# Side-chain requirements for binding a DUF2491 domain

A binder that lies across a β-sheet must fit its exposed nonpolar side chains while accommodating the polar groups around them. The site on the DUF2491 domain-containing protein from *Veronia pacifica* posed this problem, with hydrophobic and charged residues interspersed along its strands and aromatic rings in an adjoining loop.

Target sequence: MSDSKHKQASGESAIPQVLGFTLGAVVNVDRVRLAILEDDLTFENASASQTILAVGVVPLGEGTRVIRYYTDDDGFFQILQQGTQDSGVKEISLWYFFDNTPIDTDSRWDTVLADEVVTPERHYELDGNQFDAYWGHERPVAMTETTYTSDGQKTETDQFVMLYSRDISDGLTEELMIAAEEKGSEMGFERIVARSTGIQLKRNHFKVMA

The starting design, a 71-residue helical minibinder: MRRSSSSASEDSFSRFARLLAIEALKEFKEQGNDEDIREALSSMPGSVQELVVRALDDDDFAEILREVLSQ

This is the structural model for those sequences.
Amino acid sequence: MSDSKHKQASGESAIPQVLGFTLGAVVNVDRVRLAILEDDLTFENASASQTILAVGVVPLGEGTRVIRYYTDDDGFFQILQQGTQDSGVKEISLWYFFDNTPIDTDSRWDTVLADEVVTPERHYELDGNQFDAYWGHERPVAMTETTYTSDGQKTETDQFVMLYSRDISDGLTEELMIAAEEKGSEMGFERIVARSTGIQLKRNHFKVMA
Amino acid sequence: MRRSSSSASEDSFSRFARLLAIEALKEFKEQGNDEDIREALSSMPGSVQELVVRALDDDDFAEILREVLSQ
């Protein structure tokens, strides 16, 4: 737990600490459970022990936010939270990046936003797995993520997001996030498409180490 | 059986996804684009449709949001 007096003085202490998650924390996941699930999942080989390298915050309004705790395992834990207390945590999920693709031209970016984040068929195939869109809307949802790293750097990324899902065994759901991401820089815009898949976790599926 | 898959949607439509669906449709309401709202709603399970419609008609959007988060 960070010193609240110190944080008030610095102004850089806005980094969320939730359920023990914080920069530099080590999180152990239930590898026995994941090994069983990975036969059905798009991702595989999730590490039993993962270190938090960066923290992203996406405000969603009305005191609600998504926090992404990015790991050294090429993934992130995502927490949906009302307010700022642990008691306000509403949903916990584990996500893995499938890939990240740079977008080099405005023409390609326009095509991505028009046709590729939200597909015309509202269906998305990834690695042989078939996902269906959660809603029938032709434009992605816009949001802004503020990301903090251990060196004290803070960046903002605009995201244009669509969610897809599929049912897997035992009544579980795998989600797919297609995110077109744009960040301003001195020389223009940095643009990528990130494709990630995830599943919900219960609190007994992981342990944050002190 | 798929047409009655409201039960599958009970578990498959995460709180995060519901919030994003509401955000998507609020933009259409602000633009006055009722046809896009109807199209988006038609792809949702009935229980999620009802929640989103209430959020869009909203004298108390914060209460609807809390309902989404409590489910």
């Amino acid at each position: 737990m960070s010193d609240s007096k110190h944080k008030q003085a610095s102004g850089e202490s806005a980094i969320p600490q939730v359920l023990g998650f914080t920069l530099g924390a080590v999180v152990n996941v239930d590898r026995v459970r994941l090994a069983i699930l990975e036969d059905d999942l798009t991702f595989e080989n999730a590490s039993a022990s993962q270190t938090i390298l960066a923290v992203g915050v996406v405000p969603l309004g009305e005191g609600t936010r998504v926090i992404r705790y990015y790991t050294d395992d090429d993934g992130f834990f995502q927490i949906l939270q009302q307010g700022t207390q642990d008691s306000g945590v509403k949903e916990i999920s584990l996500w893995y990046f499938f890939d990240n693709t740079p977008i080099d031209t405005d023409s390609r970016w326009d095509t991505v936003l028009a046709d590729e984040v939200v597909t015309p068929e509202r269906h998305y195939e990834l690695d042989g797995n078939q996902f269906d869109a959660y809603w029938g809307h032709e434009r992605p949802v816009a949001m802004t993520e503020t990301t903090y790293t251990s060196d004290g750097q803070k960046t903002e990324t605009d995201q244009f997001v669509m969610l897809y899902s599929r049912d897997i065994s035992d009544g579980l759901t795998e989600e797919l996030m297609i995110a077109a991401e744009e960040k301003g820089s001195e020389m223009g815009f940095e643009r990528i498409v990130a494709r990630s898949t995830g599943i919900q976790l219960k609190r007994n599926h992981f342990k944050v180490m002190a | 059986m798929r047409r009655s898959s409201s039960s599958a949607s009970e578990d498959s439509f995460s709180r995060f996804a519901r919030l994003l669906a509401i955000e998507a449709l609020k933009e259409f309401k602000e633009q006055g684009n009722d046809e896009d709202i109807r199209e988006a709603l038609s792809s949702m399970p009935g229980s999620v449709q009802e929640l989103v419609v209430r959020a869009l008609d909203d004298d108390d959007f914060a209460e609807i949001l809390r309902e989404v988060l409590s489910q």

All structures and binding effects described here were predicted by computation, and none was measured. Each variant was made from, and compared with, the best design so far.

## 1. A17M and F61I

Binder A17, in helix 1, lay against target Y134, and binder F61, in helix 4, against target E62. With A17M and F61I together, predicted affinity fell sharply. No reliable bound arrangement emerged, so although crowding at position 17 was plausible, neither mutation could be blamed individually.

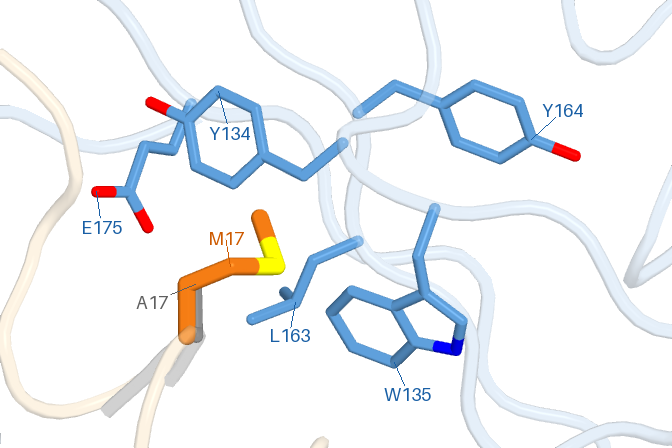
A17M near target Y134, W135 and L163, with the old side chain gray, the new one orange and target residues blue. The close-ups each come from a single predicted structure, whose polar contacts are dashed; the description keeps to bonds found in a majority of the models.

## 2. E27F

E27F replaced a helix 1 glutamate that formed a salt bridge with target R139. Predicted binding was essentially unchanged, and the mutation was not kept. The phenylalanine rested against R139, while binder Q31 lost its hydrogen bond to that arginine. The new packing may have offset the lost polar interactions.

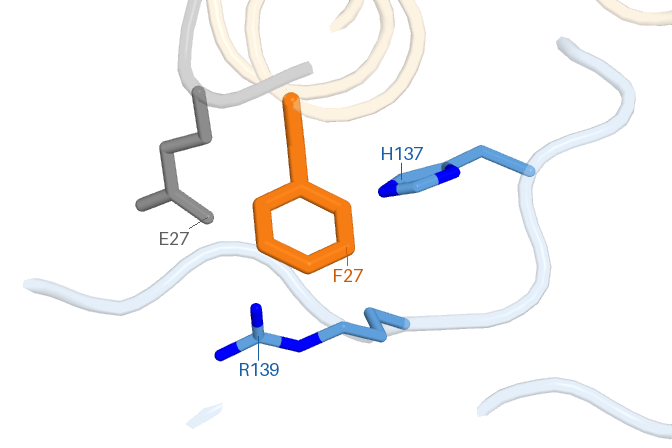
E27F beside target H137 and R139.

## 3. A17F

A17F put an aromatic ring in place of the methyl group touching target Y134. This variant was predicted to bind more weakly. It could not be placed on the target with confidence, which suggested too little room for so large a side chain.

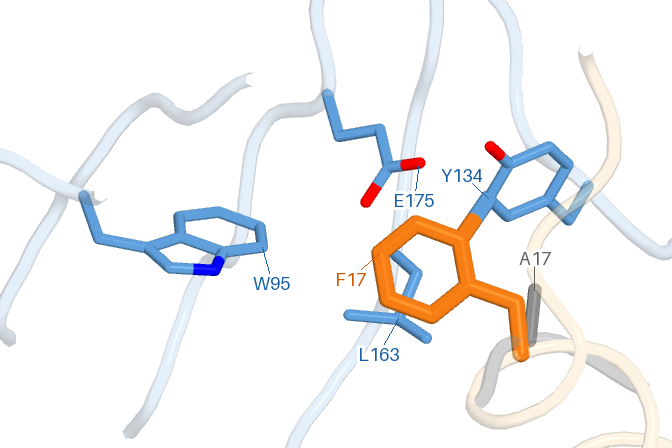
A17F with target W95, Y134, L163 and E175.

## 4. F16W

Binder F16 contacted target V66 and L163, and its backbone hydrogen-bonded to target E91. F16W left predicted affinity about level, so phenylalanine stayed. Tryptophan preserved these interactions and also reached target L60 and M143. The hydrophobic patch apparently accommodated a larger ring without rewarding it.

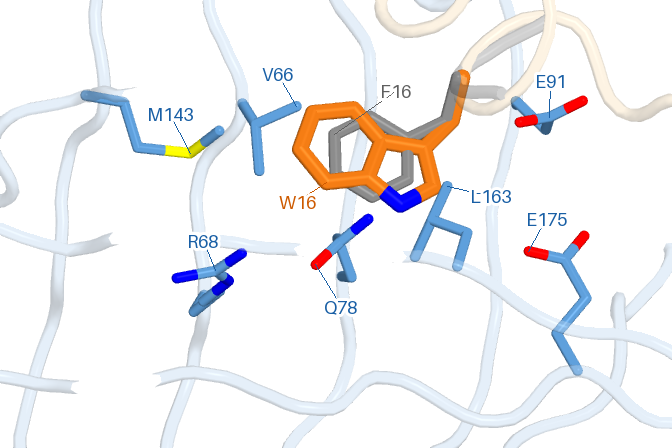
F16W among target V66, E91, M143 and L163.

## 5. L20N

L20N altered a helix 1 leucine nestled among target W135, V141, M143 and L163. The mutation was predicted to impair binding severely, and no dependable complex was obtained. Asparagine is close to leucine in size, but its amide would probably shed water here without finding replacement hydrogen bonds.

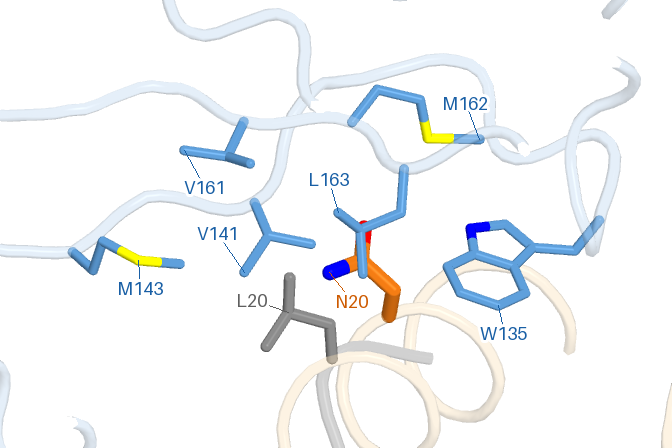
L20N with target W135, V141, M143 and L163.

## 6. L69A

L69A shortened a helix 4 side chain that touched target L80, Q82 and K90. Predicted affinity rose, and the mutation was carried forward.

The alanine made no persistent target contact, but binder F16 gained target Q78 and M177, and binder L19 reached target L60. Binder R15 lost its hydrogen bond to the target K90 backbone, and binder L65 left target E62. Removing bulk from helix 4 may have let helix 1 settle more closely onto the sheet.

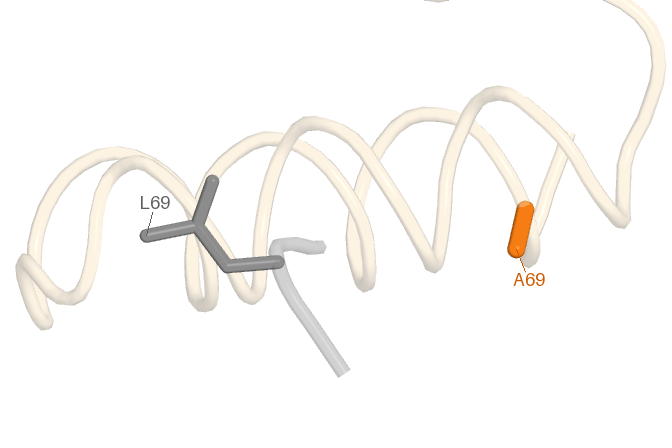
L69A, with the old binder laid onto the new pose and no target residue near enough to draw.

## 7. A8I and F28L

Binder A8, in the N-terminal loop, had no lasting target contact, whereas F28 in helix 1 touched target H137. The variant combining A8I and F28L was predicted to bind more tightly, and both mutations were retained.

The isoleucine lay against target D132 and Y134, the leucine kept the H137 contact, and binder S12 gained hydrogen bonds to target D167 and T173. A larger nonpolar side chain may have anchored the loop, although the two mutations' contributions were not separated.

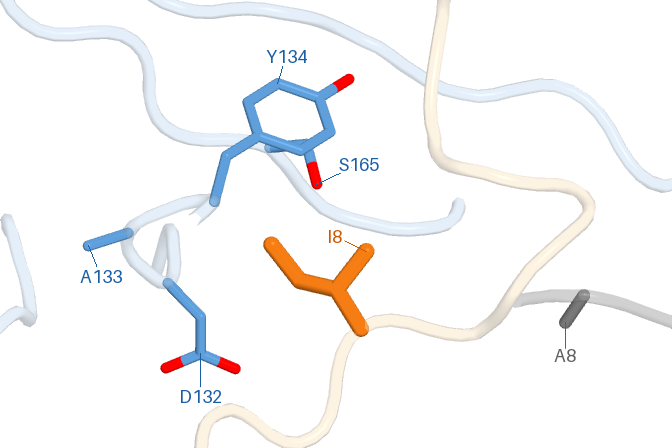
A8I near target D132, Y134 and S165, with the old binder laid onto the new pose.

## 8. A24P and E39Q

Binder A24 touched target H137, while binder E39, in helix 2, formed a salt bridge with target R122 and contacted target G136. A24P with E39Q caused a large fall in predicted affinity.

Proline contacted target H137 and V141, but glutamine found no steady partner. Binder F16 and L19 lost target M177 and L60 respectively, and the backbone hydrogen bond between binder A40 and target G136 disappeared. Proline, lacking an amide hydrogen, may have distorted helix 1, though the lost salt bridge could also have mattered.

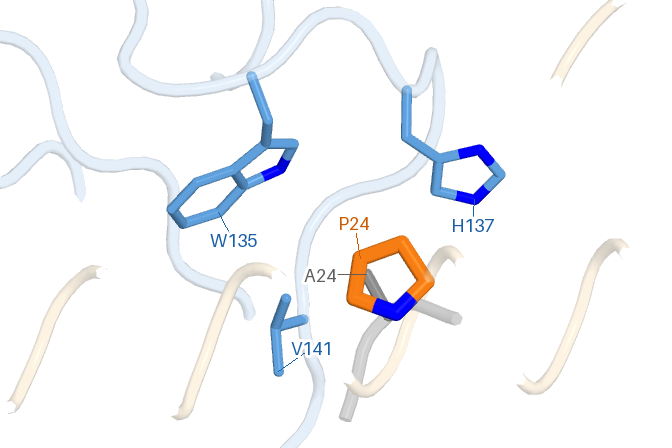
A24P beside target W135, H137 and V141.

## 9. A21K

A21K introduced lysine where a helix 1 alanine sat against target W135. The variant was predicted to bind far more weakly, and its position on the target was uncertain. A long, charged side chain probably could not fit the space that a methyl group had occupied.

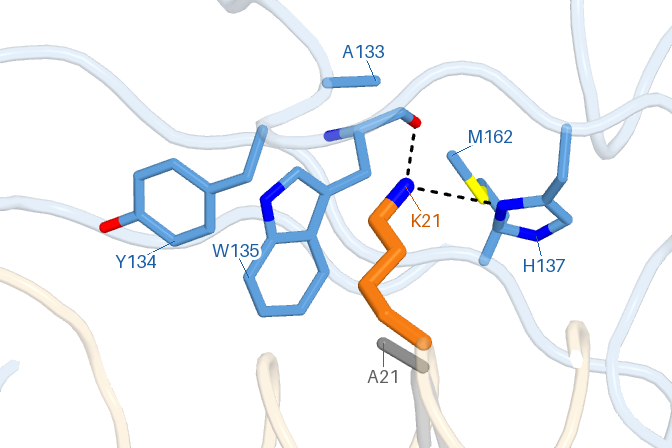
A21K with target Y134, W135 and H137.

## 10. A17V

A17V modestly enlarged the binder residue facing target Y134. Predicted affinity hardly moved, and alanine was retained. Valine touched both Y134 and target L163, and binder I8 reached target S165, but binder S12 and S14 lost their respective hydrogen bonds to target D167 and E175. These gains and losses may have cancelled.

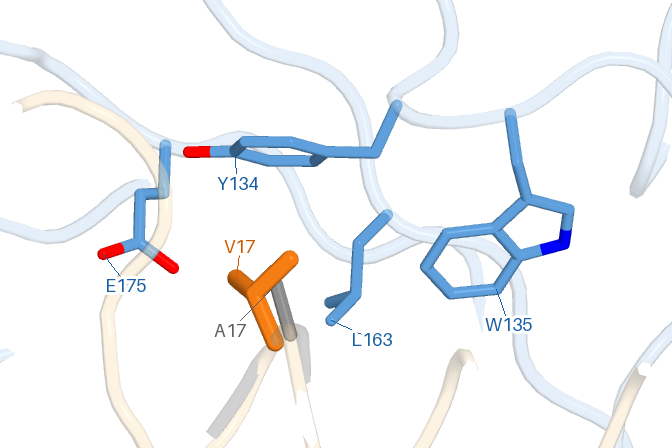
A17V among target Y134, W135, L163 and E175.

## 11. A24L

A24L extended the helix 1 alanine that contacted target H137. It was predicted to improve binding and became part of the best design so far.

Leucine spanned target W135 and H137, plausibly filling space beside their rings while preserving the helix. Binder F16, L19 and E23 gained contacts with target W95, T64 and L60 respectively. Binder D36 also no longer sat near target E138, which may have relieved repulsion between the carboxylates.

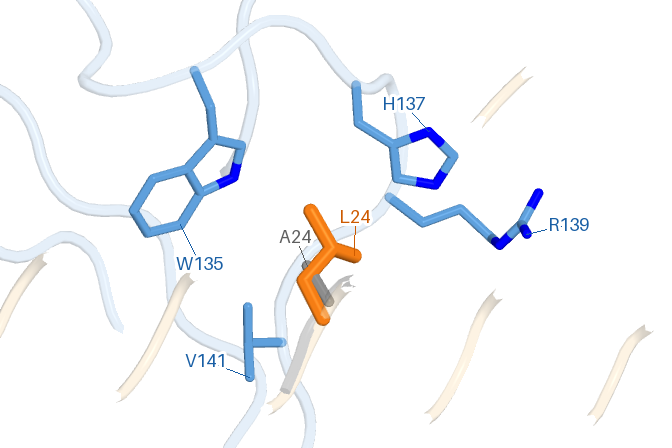
A24L with target W135, H137, R139 and V141.

## 12. M44Q

Binder M44, in the loop after helix 2, leaned on target W135. M44Q was predicted to impair binding greatly. Glutamine only grazed target Y134 and W135. Although binder L20 gained target V141, binder I8, E23 and E39 lost target D132, L60 and G136 respectively. A polar amide was probably a poor substitute for methionine's flexible, nonpolar thioether against the indole ring.

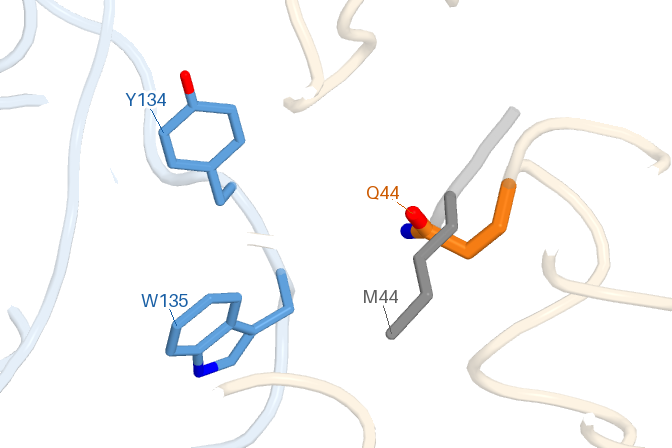
M44Q beside target Y134 and W135.

## 13. R2S

R2S removed a positive charge near the binder's N-terminus, where the arginine had no stable target contact. Predicted binding stayed much the same, and the mutation was not adopted. Serine was similarly unengaged, consistent with a position outside the interface.

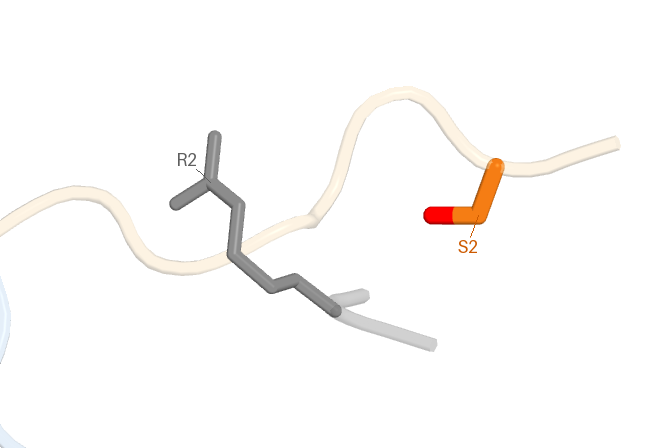
R2S, with the old binder laid onto the new pose and no target residue close enough to show.

## 14. L20N and L24D

Binder L20 contacted target W135, M143 and L163, and binder L24 contacted target W135 and H137. Predicted affinity fell steeply when L20N and L24D were combined. No credible bound structure resulted, presumably because polar groups now faced a largely nonpolar surface. Since L20N alone had been very damaging earlier, the separate cost of aspartate remained unknown.

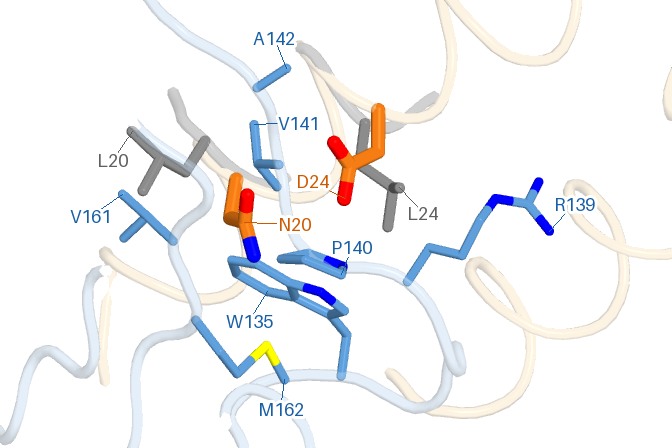
L20N and L24D near target W135, R139 and V141, with the variant laid onto the earlier design's pose.

## 15. R2S and S4R

R2S and S4R together moved an arginine along the binder's tail, between positions that lacked persistent target contacts. There was no appreciable change in predicted affinity, and neither mutation was kept. Neither new side chain engaged the target steadily, and a new hydrogen bond from binder S7 to target D132 apparently added little.

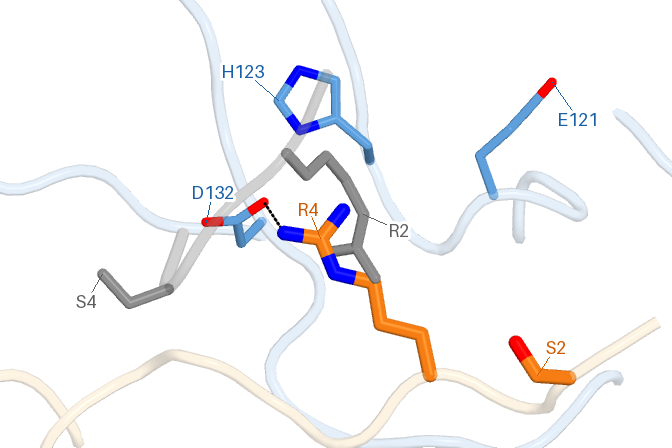
S4R and R2S with target E121, H123 and D132, the old binder laid onto the new pose.

## 16. S4R and S12K

This variant paired S4R, at a position with no steady contact, with S12K. Binder S12 had rested on target T173 and hydrogen-bonded to it, to target D167 and, through its backbone, to target Y134. The pair was predicted to impair binding.

Lysine kept the backbone bond, formed a salt bridge with D167 and bonded to the target G171 backbone, but lost T173. Arginine contacted target R122, bonded to the target E121 backbone and paired with target D132. Elsewhere, binder E39 lost target G136 while other packing increased. The contacts did not readily explain the decline, though exposed salt bridges may have compensated poorly for serine's compact hydrogen bonding.

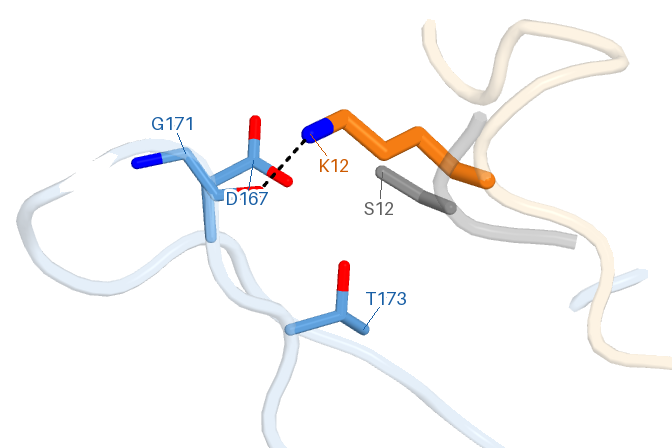
S12K beside target D167, G171 and T173.

## 17. A21I

A21I placed a branched, nonpolar side chain at the binder alanine touching target W135. Much weaker binding was predicted. Isoleucine still met W135, and new interactions included a salt bridge from binder R66 to target E62. However, binder I8 lost target D132 and Y134, and binder S12 lost its bond to target D167. Taken with A21K, this suggested that bulk here disturbed the fit regardless of charge.

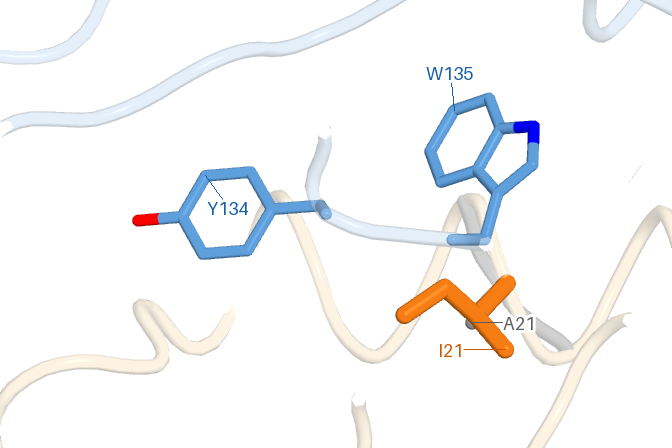
A21I with target Y134 and W135.

## 18. F13D and E39M

Binder F13 lay against target Y134, and binder E39 against target G136. Together, F13D and E39M lowered predicted affinity drastically.

Aspartate merely brushed target E91 and Q200, and methionine scarcely reached G136. Despite some new packing nearby, binder I8 lost target D132 and Y134, and binder S12 lost its backbone bond to Y134. Removing the aromatic ring may have loosened the N-terminal loop, but neither mutation was tested alone.

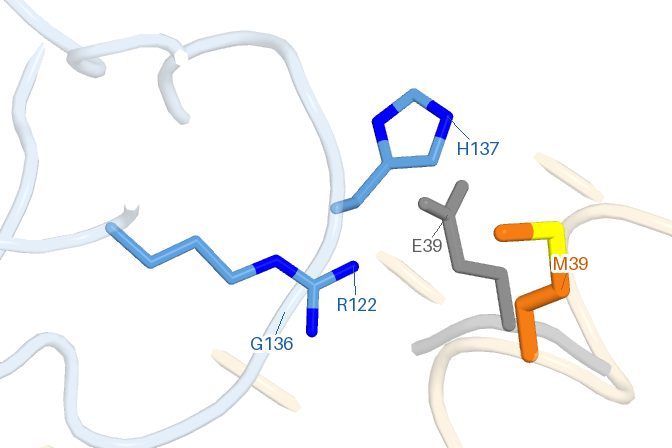
E39M near target R122, G136 and H137.

## What the predictions favored

The best design overall carried A8I, A24L, F28L and L69A. It had a confidently modelled interface and was predicted to bind far more tightly than the starting design.

Final sequence: MRRSSSSISEDSFSRFARLLAIELLKELKEQGNDEDIREALSSMPGSVQELVVRALDDDDFAEILREVASQ

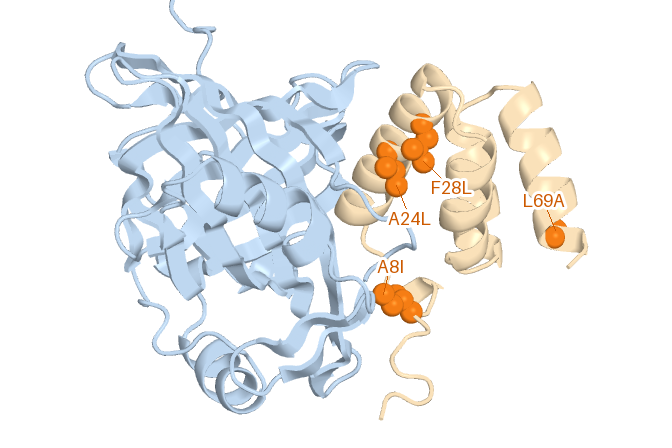
The final complex, with the target pale blue, the binder pale orange and side chains that differ from the start as orange spheres.

The predictions favored a nonpolar face on binder helix 1, with an aromatic ring at position 16 over target V66 and L163, leucine at 20 among target W135, M143 and L163, and leucine at 24 against target W135 and H137. Between these, small residues suited the close approach to the target's aromatic loop: alanine or valine at 17, and alanine at 21. Methionine was preferred to glutamine at binder position 44, beside target W135, and alanine to leucine at 69. On less direct evidence from paired mutations, the binder's N-terminal loop was best served by I8 and F13 against target Y134 and a hydrogen-bonding serine at 12.

The changes to avoid were large side chains at 17 or 21, polar amides at 20 or 44, and probably proline within helix 1. Extra contacts alone did not ensure higher predicted affinity, particularly when they came at the expense of existing ones.